How can a small protein cover exposed hydrophobic side chains while also accommodating the positive charges beside them? This site posed that problem, with nonpolar residues lying among arginine and lysine on its strands, and further aromatic and aliphatic groups in its loops. The target was the secretion system C-terminal sorting domain-containing protein from Haliscomenobacter.

Target sequence: MKHILLYLTLVLFIIPKAIGQTSAKTGNWYALAEADRGTIIEVFPNPTTTHISLTDVQGVQKVVVFNLAGRQMKAFEDIAPDKKFYVGDLPRGIYLVRIMGDKNKVLTTKKISKQ

Starting minibinder, 94 residues: ESLLEALEEYLRDMRRLIEEEGMSPEEIAEGGGMPDFFFQPPEDASEEERREARELAERIRRRARELKREFDPEEFVERFLEFLEEEIERRRRQ

Predicted structure:
Amino acid sequence: MKHILLYLTLVLFIIPKAIGQTSAKTGNWYALAEADRGTIIEVFPNPTTTHISLTDVQGVQKVVVFNLAGRQMKAFEDIAPDKKFYVGDLPRGIYLVRIMGDKNKVLTTKKISKQ
Amino acid sequence: ESLLEALEEYLRDMRRLIEEEGMSPEEIAEGGGMPDFFFQPPEDASEEERREARELAERIRRRARELKREFDPEEFVERFLEFLEEEIERRRRQ
């Protein structure tokens, strides 16, 4: 379908896409997903020193870690039950974890503390 | 229209991070309300849509900087959320 721009932030979900979609991004649409899920995804451990995991990976296609300035620090696409995602190389601080489903739909955002 | 929905989701997510994830006023103020995290264009966005979102994100970022200079973190959050609510209401009336 369509492209890309990582840096310039906007999202549009006005038009349902009835025709075959490309992958990818729906900007402001990243902010829309949390209320629509039937299940709660948690990120653990929190605080963490080296790894994070998800309590539920159903429907999850990607996990992306951002610092508070909005910079993407890590991205994980090989999502499986009991998978641990390494974050031990990140500086100490607060991060936002964006948990995404198909077509880059944001399912939820969680705050973690990296120690 | 579509920016209105994005703003509404932005406000909802900010409130959830505060109330459910325990994000502190200091953390929110440090990120300047994080407009770059919340406003990312879809892959198929037109250049006009991208421009409008850039302009909105810049207005939000500018307001956050003004509030950070003037207020402590707790007051920053209160006034920043109020600013987002006002922007939403303005767009609803249009």
């Amino acid at each position: 379908m369509k492209h890309i721009l990582l840096y310039l932030t906007l999202v549009l979900f006005i038009i349902p896409k009835a025709i075959g979609q490309t992958s990818a991004k729906t900007g402001n649409w990243y902010a829309l997903a949390e209320a629509d899920r039937g299940t709660i995804i948690e990120v653990f451990p929190n605080p963490t020193t080296t790894h994070i995991s998800l309590t539920d990976v159903q429907g999850v296609q990607k996990v992306v870690v951002f610092n508070l300035a909005g910079r993407q620090m890590k991205a994980f696409e090989d999502i499986a039950p009991d998978k641990k995602f390494y974050v031990g190389d990140l500086p100490r601080g607060i991060y936002l974890v964006r948990i995404m489903g198909d077509k880059n739909k944001v399912l939820t955002t969680k705050k973690i503390s990296k120690q | 229209e579509s920016l209105l929905e994005a703003l509404e989701e932005y406000l909802r997510d900010m409130r959830r991070l505060i109330e459910e994830e325990g994000m502190s006023p200091e953390e929110i103020a440090e990120g300047g309300g994080m407009p770059d995290f919340f406003f990312q264009p879809p892959e198929d966005a037109s250049e006009e849509e991208r421009r409008e979102a850039r302009e909105l994100a810049e207005r939000i970022r500018r307001r956050a900087r003004e509030l950070k200079r003037e207020f402590d973190p707790e007051e920053f959050v209160e006034r920043f959320l109020e600013f987002l609510e006002e922007e939403i209401e303005r767009r609803r009336r249009q």

All structures were predictions, and each mutation's effect on binding was assessed by computation, not by experiment. Every variant was built from and compared with the current lead, initially the starting design.

## Variant 1: position 37

Binder phenylalanine 37 was mutated to leucine. This loop residue had rested against target Phe66, Leu96, Arg98 and Thr109, its backbone hydrogen-bonded to Arg98. The mutation was predicted to be tolerated, without gain, and was not kept. In a shifted pose, leucine retained the hydrogen bond and the Phe66 and Leu96 contacts, suggesting that an aromatic ring was dispensable.

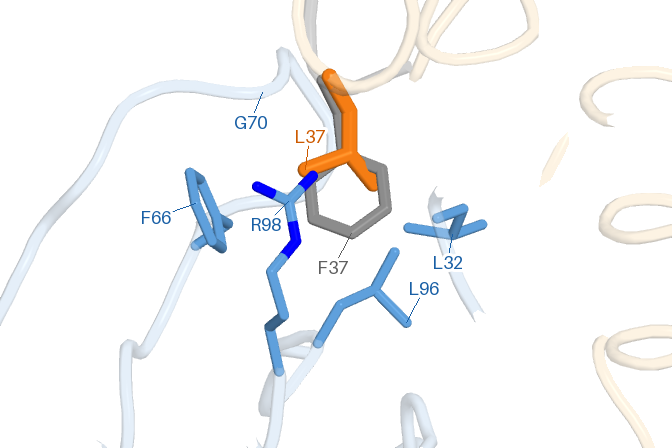
Phenylalanine 37 (gray, overlaid on the new pose) to leucine (orange), with target residues including Phe66, Leu96 and Arg98 in blue. Dashes in these pictures mark polar contacts in a single prediction; the description keeps to bonds found in a majority of the models.

## Variant 2: position 9

In the binder's first helix, glutamate 9, which contacted target Leu32, became leucine. The variant ranked higher and became the current lead. Leucine met target Tyr30, and the binder shifted, bringing its Ala6 against target Trp29 and its Met23 and Glu30 against target Leu68. A nonpolar side chain may have suited the aromatic loop better than a carboxylate.

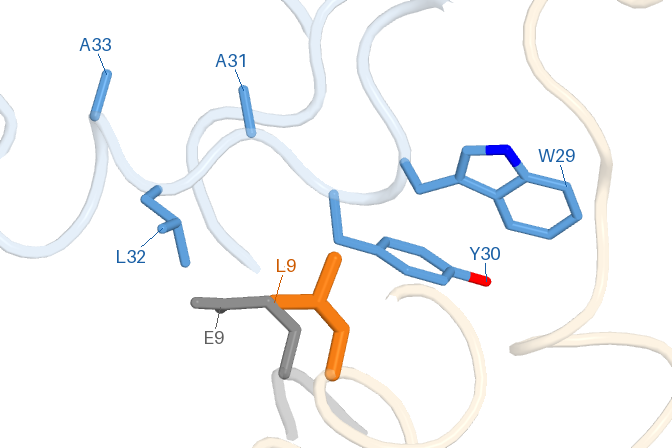
Glutamate 9 to leucine, beside target Trp29, Tyr30 and Leu32.

## Variant 3: position 37

Binder phenylalanine 37, still against target Phe66, Leu96, Arg98 and Thr109, became tryptophan. Computed binding went down. Tryptophan kept those partners and added target Gly70, but binder Met23, Phe38 and Phe39 lost target Leu68, Tyr30 and Trp29, respectively. The larger ring probably displaced its neighbors.

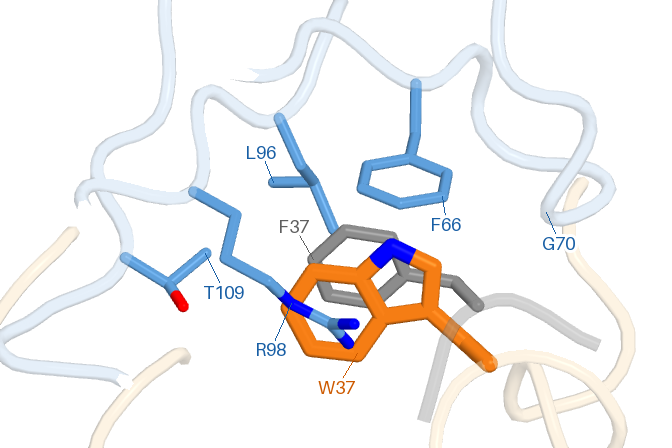
Phenylalanine 37 to tryptophan, with target Phe66, Gly70, Leu96 and Arg98.

## Variant 4: positions 2, 3 and 36

This variant combined serine 2 to methionine, leucine 3 to tryptophan and aspartate 36 to methionine. In the binder's first helix, Ser2 had grazed target Trp29 and Leu3 had leaned on it; loop residue Asp36 had skimmed target Ala69 and Gly70. The combination ranked lower. The larger residues found no new partners, and binder Gln40 lost its hydrogen bond to target Arg98. No single mutation could be blamed.

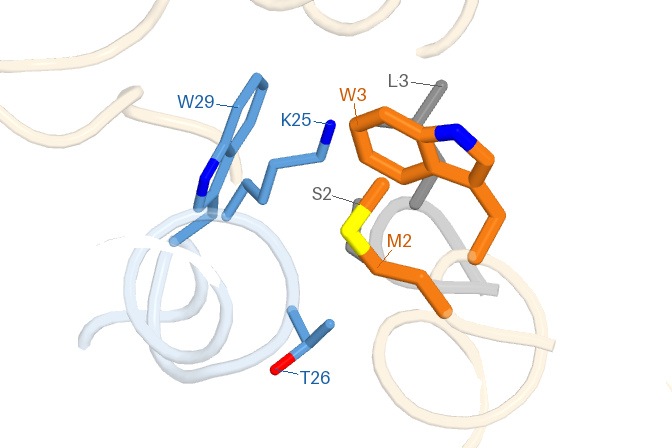
Leucine 3 to tryptophan and serine 2 to methionine, with target Lys25, Thr26 and Trp29.

## Variant 5: position 13

Aspartate 13, in the binder's first helix and marginally touching target Tyr30, became glutamate. This was predicted to strengthen binding and was carried forward. Glutamate only brushed target Thr109, while the shifted binder gained contacts with target Leu8 and Val11 and its Met23 left target Leu68 and Leu96. These contacts did not clearly explain the gain.

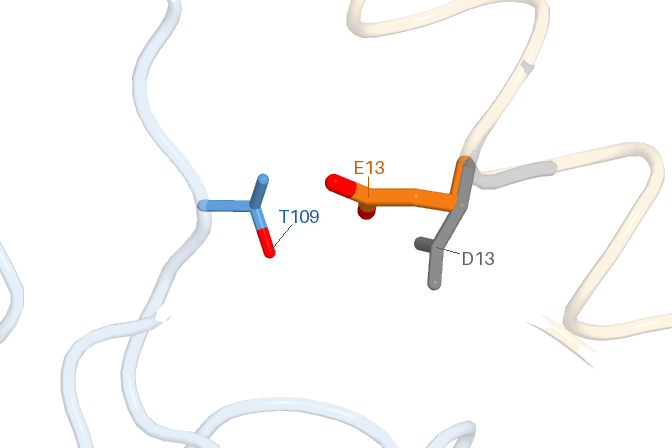
Aspartate 13 to glutamate, overlaid in the new pose near target Thr109.

## Variant 6: position 1

The binder's terminal glutamate 1, which had no persistent target partner, became leucine. Computed binding stayed about level, and the current lead stood. Leucine reached target Thr26 and Trp29, but binder Ile18 lost target Leu8, perhaps offsetting any benefit.

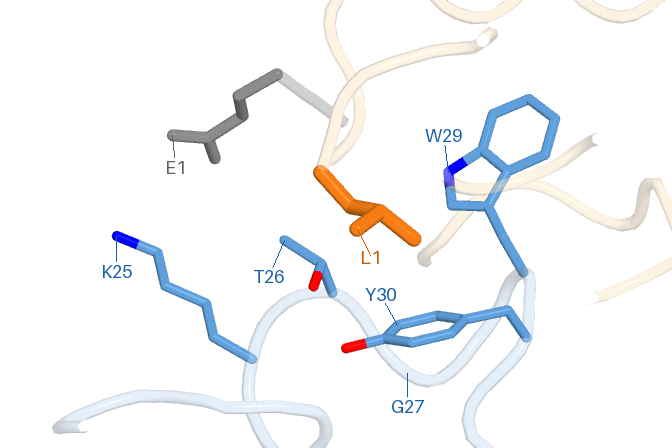
Glutamate 1 to leucine, with target Thr26 and Trp29.

## Variant 7: position 34

Binder methionine 34, a loop residue lying against target Leu68, became lysine. The variant ranked far lower, and its complex could not be modelled reliably. Placing a charge against a hydrophobic surface was a likely cause.

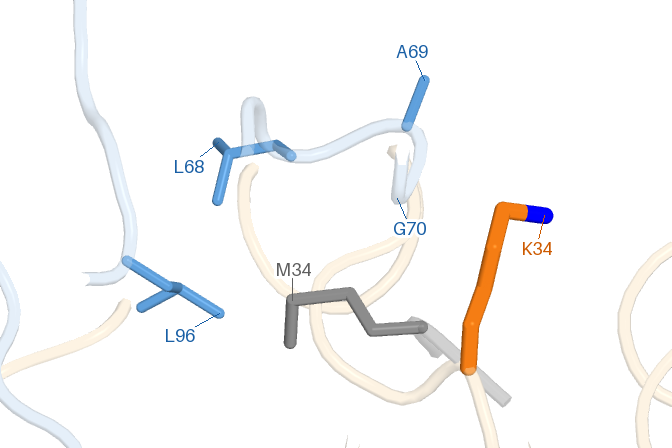
Methionine 34 to lysine, with target Leu68, Ala69, Gly70 and Leu96.

## Variant 8: position 31

In the binder's second helix, glycine 31, just within reach of target Leu68, became valine. Computed binding fell sharply. Valine pressed against Leu68, but the binder moved, trading contacts and separating its Met23 from target Lys111. A branched side chain may have crowded this close approach.

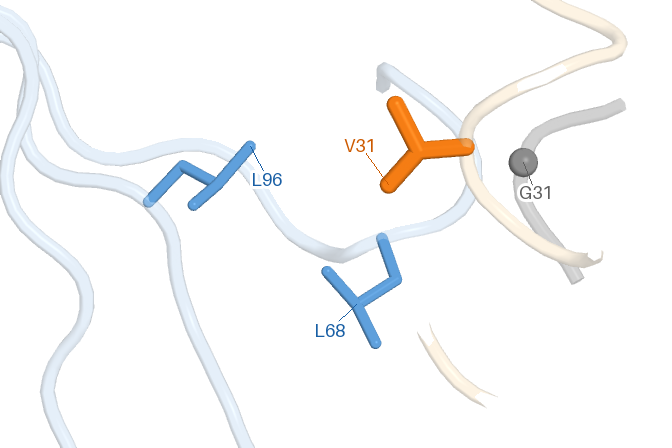
Glycine 31 to valine, overlaid in the new pose with target Leu68 and Leu96.

## Variant 9: position 23

Binder methionine 23, a loop residue contacting target Lys111, became leucine. The mutation was predicted to be advantageous and joined the current lead. Leucine only grazed target Leu68 and Lys111, but binder Leu17 now met target Thr109, and binder Arg16 moved away from target Lys110. The benefit may have been indirect, partly through reduced charge repulsion.

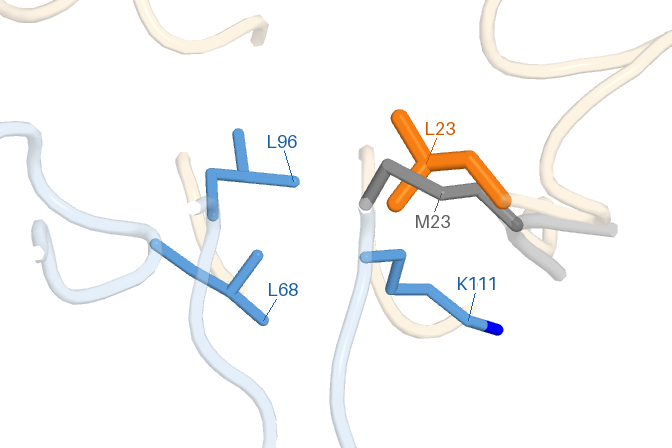
Methionine 23 to leucine, with target Leu68, Leu96 and Lys111.

## Variant 10: positions 9, 23 and 37

Two reversions, leucine 9 to glutamate and leucine 23 to methionine, accompanied phenylalanine 37 to methionine. Binder Leu9 had by now settled against target Ala33, Leu23 bordered target Leu68 and Lys111, and Phe37 covered its usual strand patch. The variant ranked about equally and was not adopted. Met37 preserved contact with target Phe66, Leu96 and Arg98, apparently standing in for phenylalanine. The contacts did not explain why undoing two earlier gains carried no net cost.

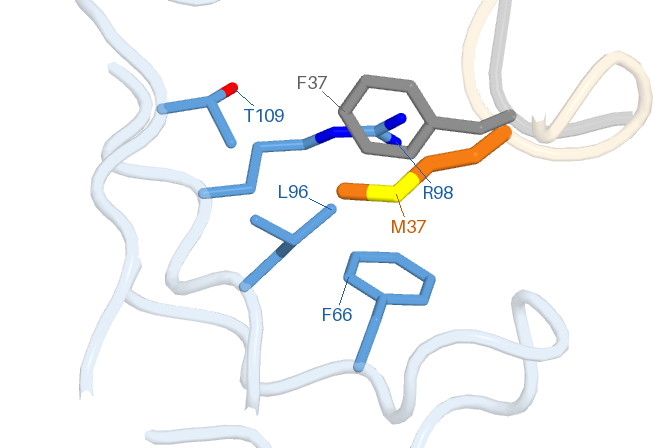
Phenylalanine 37 to methionine, overlaid in the new pose with target Phe66, Leu96 and Arg98.

## Variant 11: position 50

Arginine 50, in the binder's third helix at the fringe of target Trp29, became serine. Predicted binding was essentially unchanged, so arginine stayed. Serine made no lasting target contact, consistent with a peripheral position.

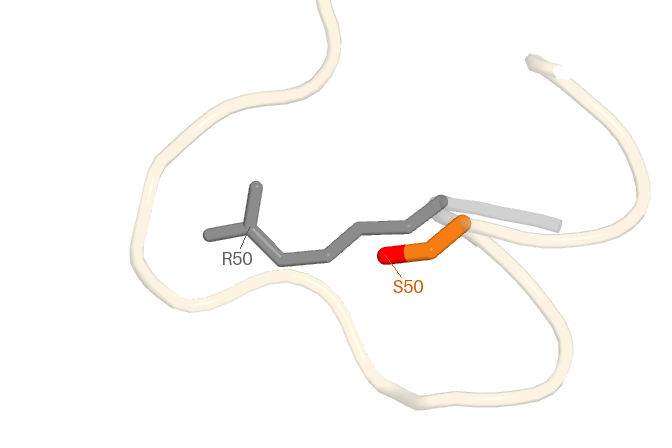
Arginine 50 to serine, overlaid in the new pose, with no target residue close enough to draw.

## Variant 12: position 37

Binder phenylalanine 37, seated on target Phe66, Leu96, Arg98 and Thr109, became serine. This was predicted to weaken binding greatly. The backbone hydrogen bond to Arg98 survived, but serine otherwise met only target Gly70. The position evidently needed the hydrophobic bulk that leucine and methionine had preserved.

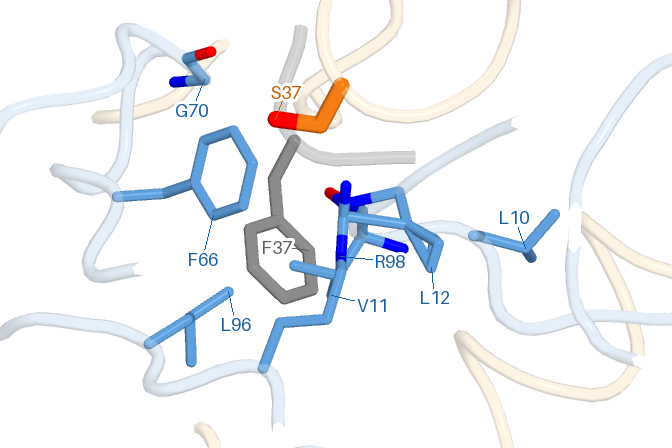
Phenylalanine 37 to serine, with target Phe66, Gly70, Leu96 and Arg98.

## Variant 13: positions 23, 34 and 36

Three binder loop residues changed: leucine 23 to methionine, methionine 34 to glutamate and aspartate 36 to histidine. Met34 had contacted target Leu68; Leu23 had brushed target Leu68 and Lys111, and Asp36 target Ala69 and Gly70. The variant was far inferior by the score, with no dependable binding geometry. Charge at position 34 was again suspect, although not isolated here.

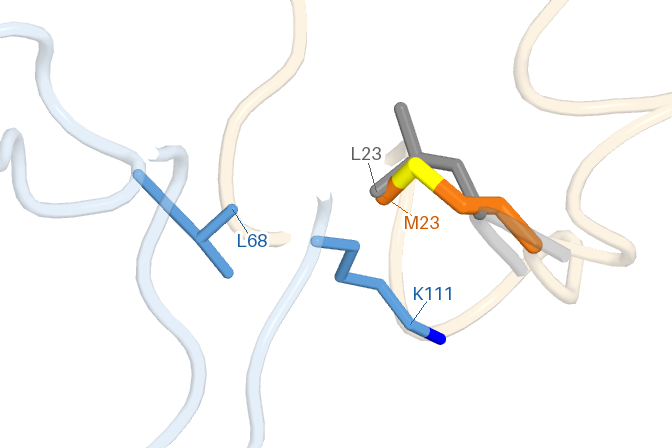
Leucine 23 to methionine, overlaid on the earlier pose with target Leu68 and Lys111.

## Variant 14: positions 6, 9 and 45

The mutations were alanine 6 to leucine, leucine 9 to alanine and alanine 45 to valine. In the binder's first helix, Ala6 had no stable partner and Leu9 touched target Ala33; loop residue Ala45 touched target Trp29. Computed binding went up, making this the current lead. Leu6 lay against target Trp29 and Tyr30, Ala9 met target Leu32, and Val45 stayed on Trp29, which gained a hydrogen bond from binder Glu49. Together, the mutations probably fitted the aromatic loop better.

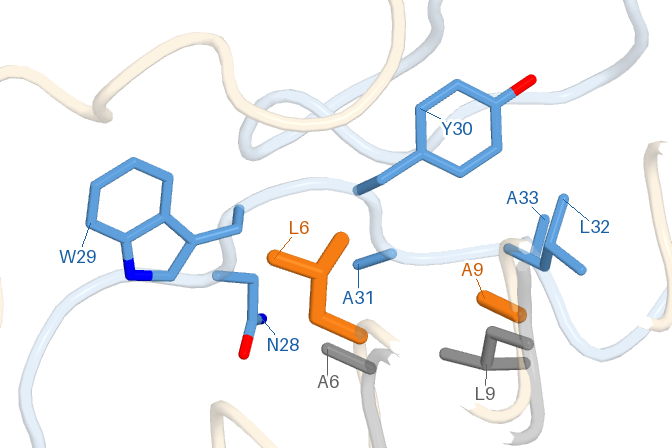
Leucine 9 to alanine and alanine 6 to leucine, with target Trp29, Tyr30 and Leu32.

## Variant 15: positions 21, 23 and 49

Here glutamate 21 went to asparagine, leucine 23 to tyrosine and glutamate 49 to tyrosine. Glu21, in the binder's first helix, had formed a salt bridge with target Lys110 and a hydrogen bond to the Lys111 backbone. Binder Leu23 had skirted target Leu68 and Lys111, and third-helix Glu49 had hydrogen-bonded to target Trp29. The set was predicted to be severely damaging. The binder sat differently, with Asn21 near target Pro91, Tyr23 against target Asn67, Ala69 and Arg71, and Tyr49 disengaged. Lost polar anchors, added bulk or both may have been responsible.

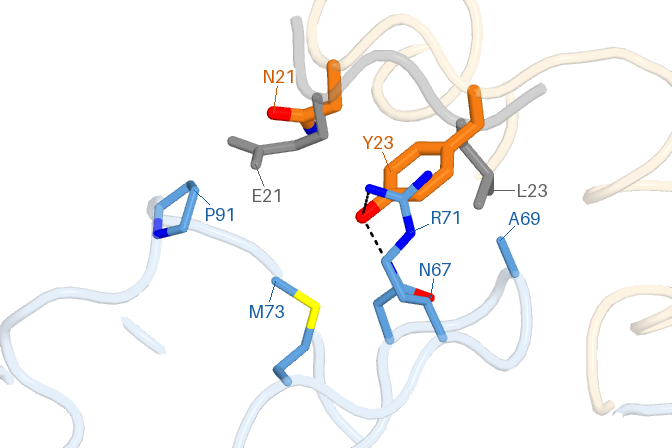
Leucine 23 to tyrosine and glutamate 21 to asparagine, overlaid in the new pose with target Asn67, Arg71 and Pro91.

## Variant 16: position 34

Binder methionine 34, now resting on target Leu96, became alanine. The variant ranked lower. Alanine made only glancing contact with target Leu68, Ala69 and Gly70, suggesting that this position needed reach as well as nonpolar character.

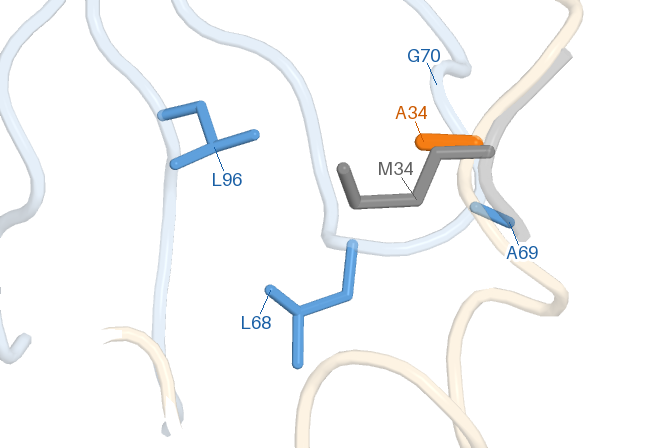
Methionine 34 to alanine, with target Leu68, Ala69, Gly70 and Leu96.

## Variant 17: positions 13, 31 and 40

Binder glutamate 13, glycine 31 and glutamine 40 each went to tyrosine. Glu13 had hydrogen-bonded to target Tyr30 and touched Leu32, while Gly31 had bordered target Leu68 and Ala69. Loop residue Gln40 had contacted target Phe66 and hydrogen-bonded to the Gly70 backbone. Computed binding dropped steeply, and no trustworthy complex emerged. Crowding at position 31 would fit the valine result, but lost hydrogen bonds could also have contributed.

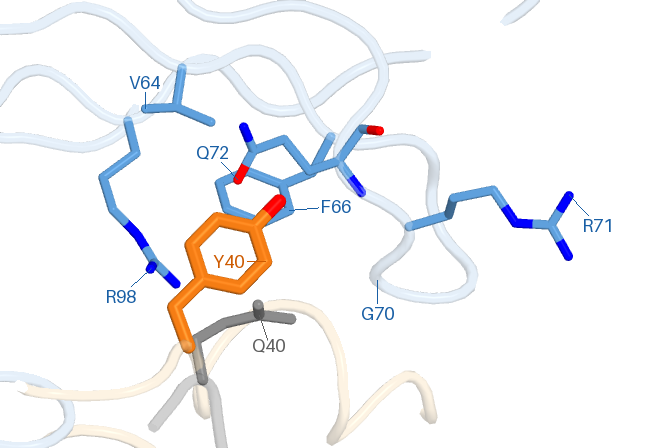
Glutamine 40 to tyrosine, overlaid on the earlier pose with target Phe66, Gly70 and Arg98.

## The resulting design

Variant 14 was the best overall and ranked far above the start. It carried alanine 6 to leucine, glutamate 9 to alanine, aspartate 13 to glutamate, methionine 23 to leucine and alanine 45 to valine.

Final sequence: ESLLELLEAYLREMRRLIEEEGLSPEEIAEGGGMPDFFFQPPEDVSEEERREARELAERIRRRARELKREFDPEEFVERFLEFLEEEIERRRRQ

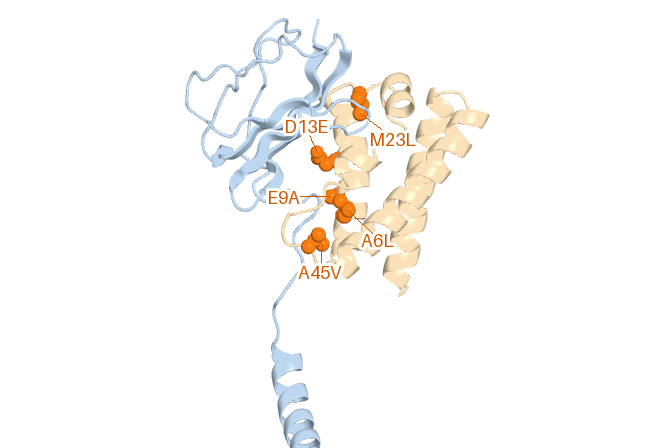
The final complex, with the target pale blue, the binder pale orange and side chains that differ from the start as orange spheres.

The predictions favored a hydrophobic center: phenylalanine or a comparable nonpolar residue at binder position 37, over target Phe66 and Leu96, and methionine at 34, near target Leu68 and Leu96. Around target Trp29, Tyr30 and Leu32, they favored binder Leu6, Ala9 and Val45 as a group, alongside a hydrogen-bonding Glu13. At the charged edge, the best model paired binder Glu21 and Glu27 with target Lys110 and Lys111, though neither glutamate was tested alone, and placed leucine nearby at 23.

The predictions disfavored serine or tryptophan at binder position 37, a charged or short side chain at 34, and bulk in place of Gly31. Larger side chains and extra contacts did not by themselves improve computed binding, which seemed to depend on how well the surrounding interface accommodated them.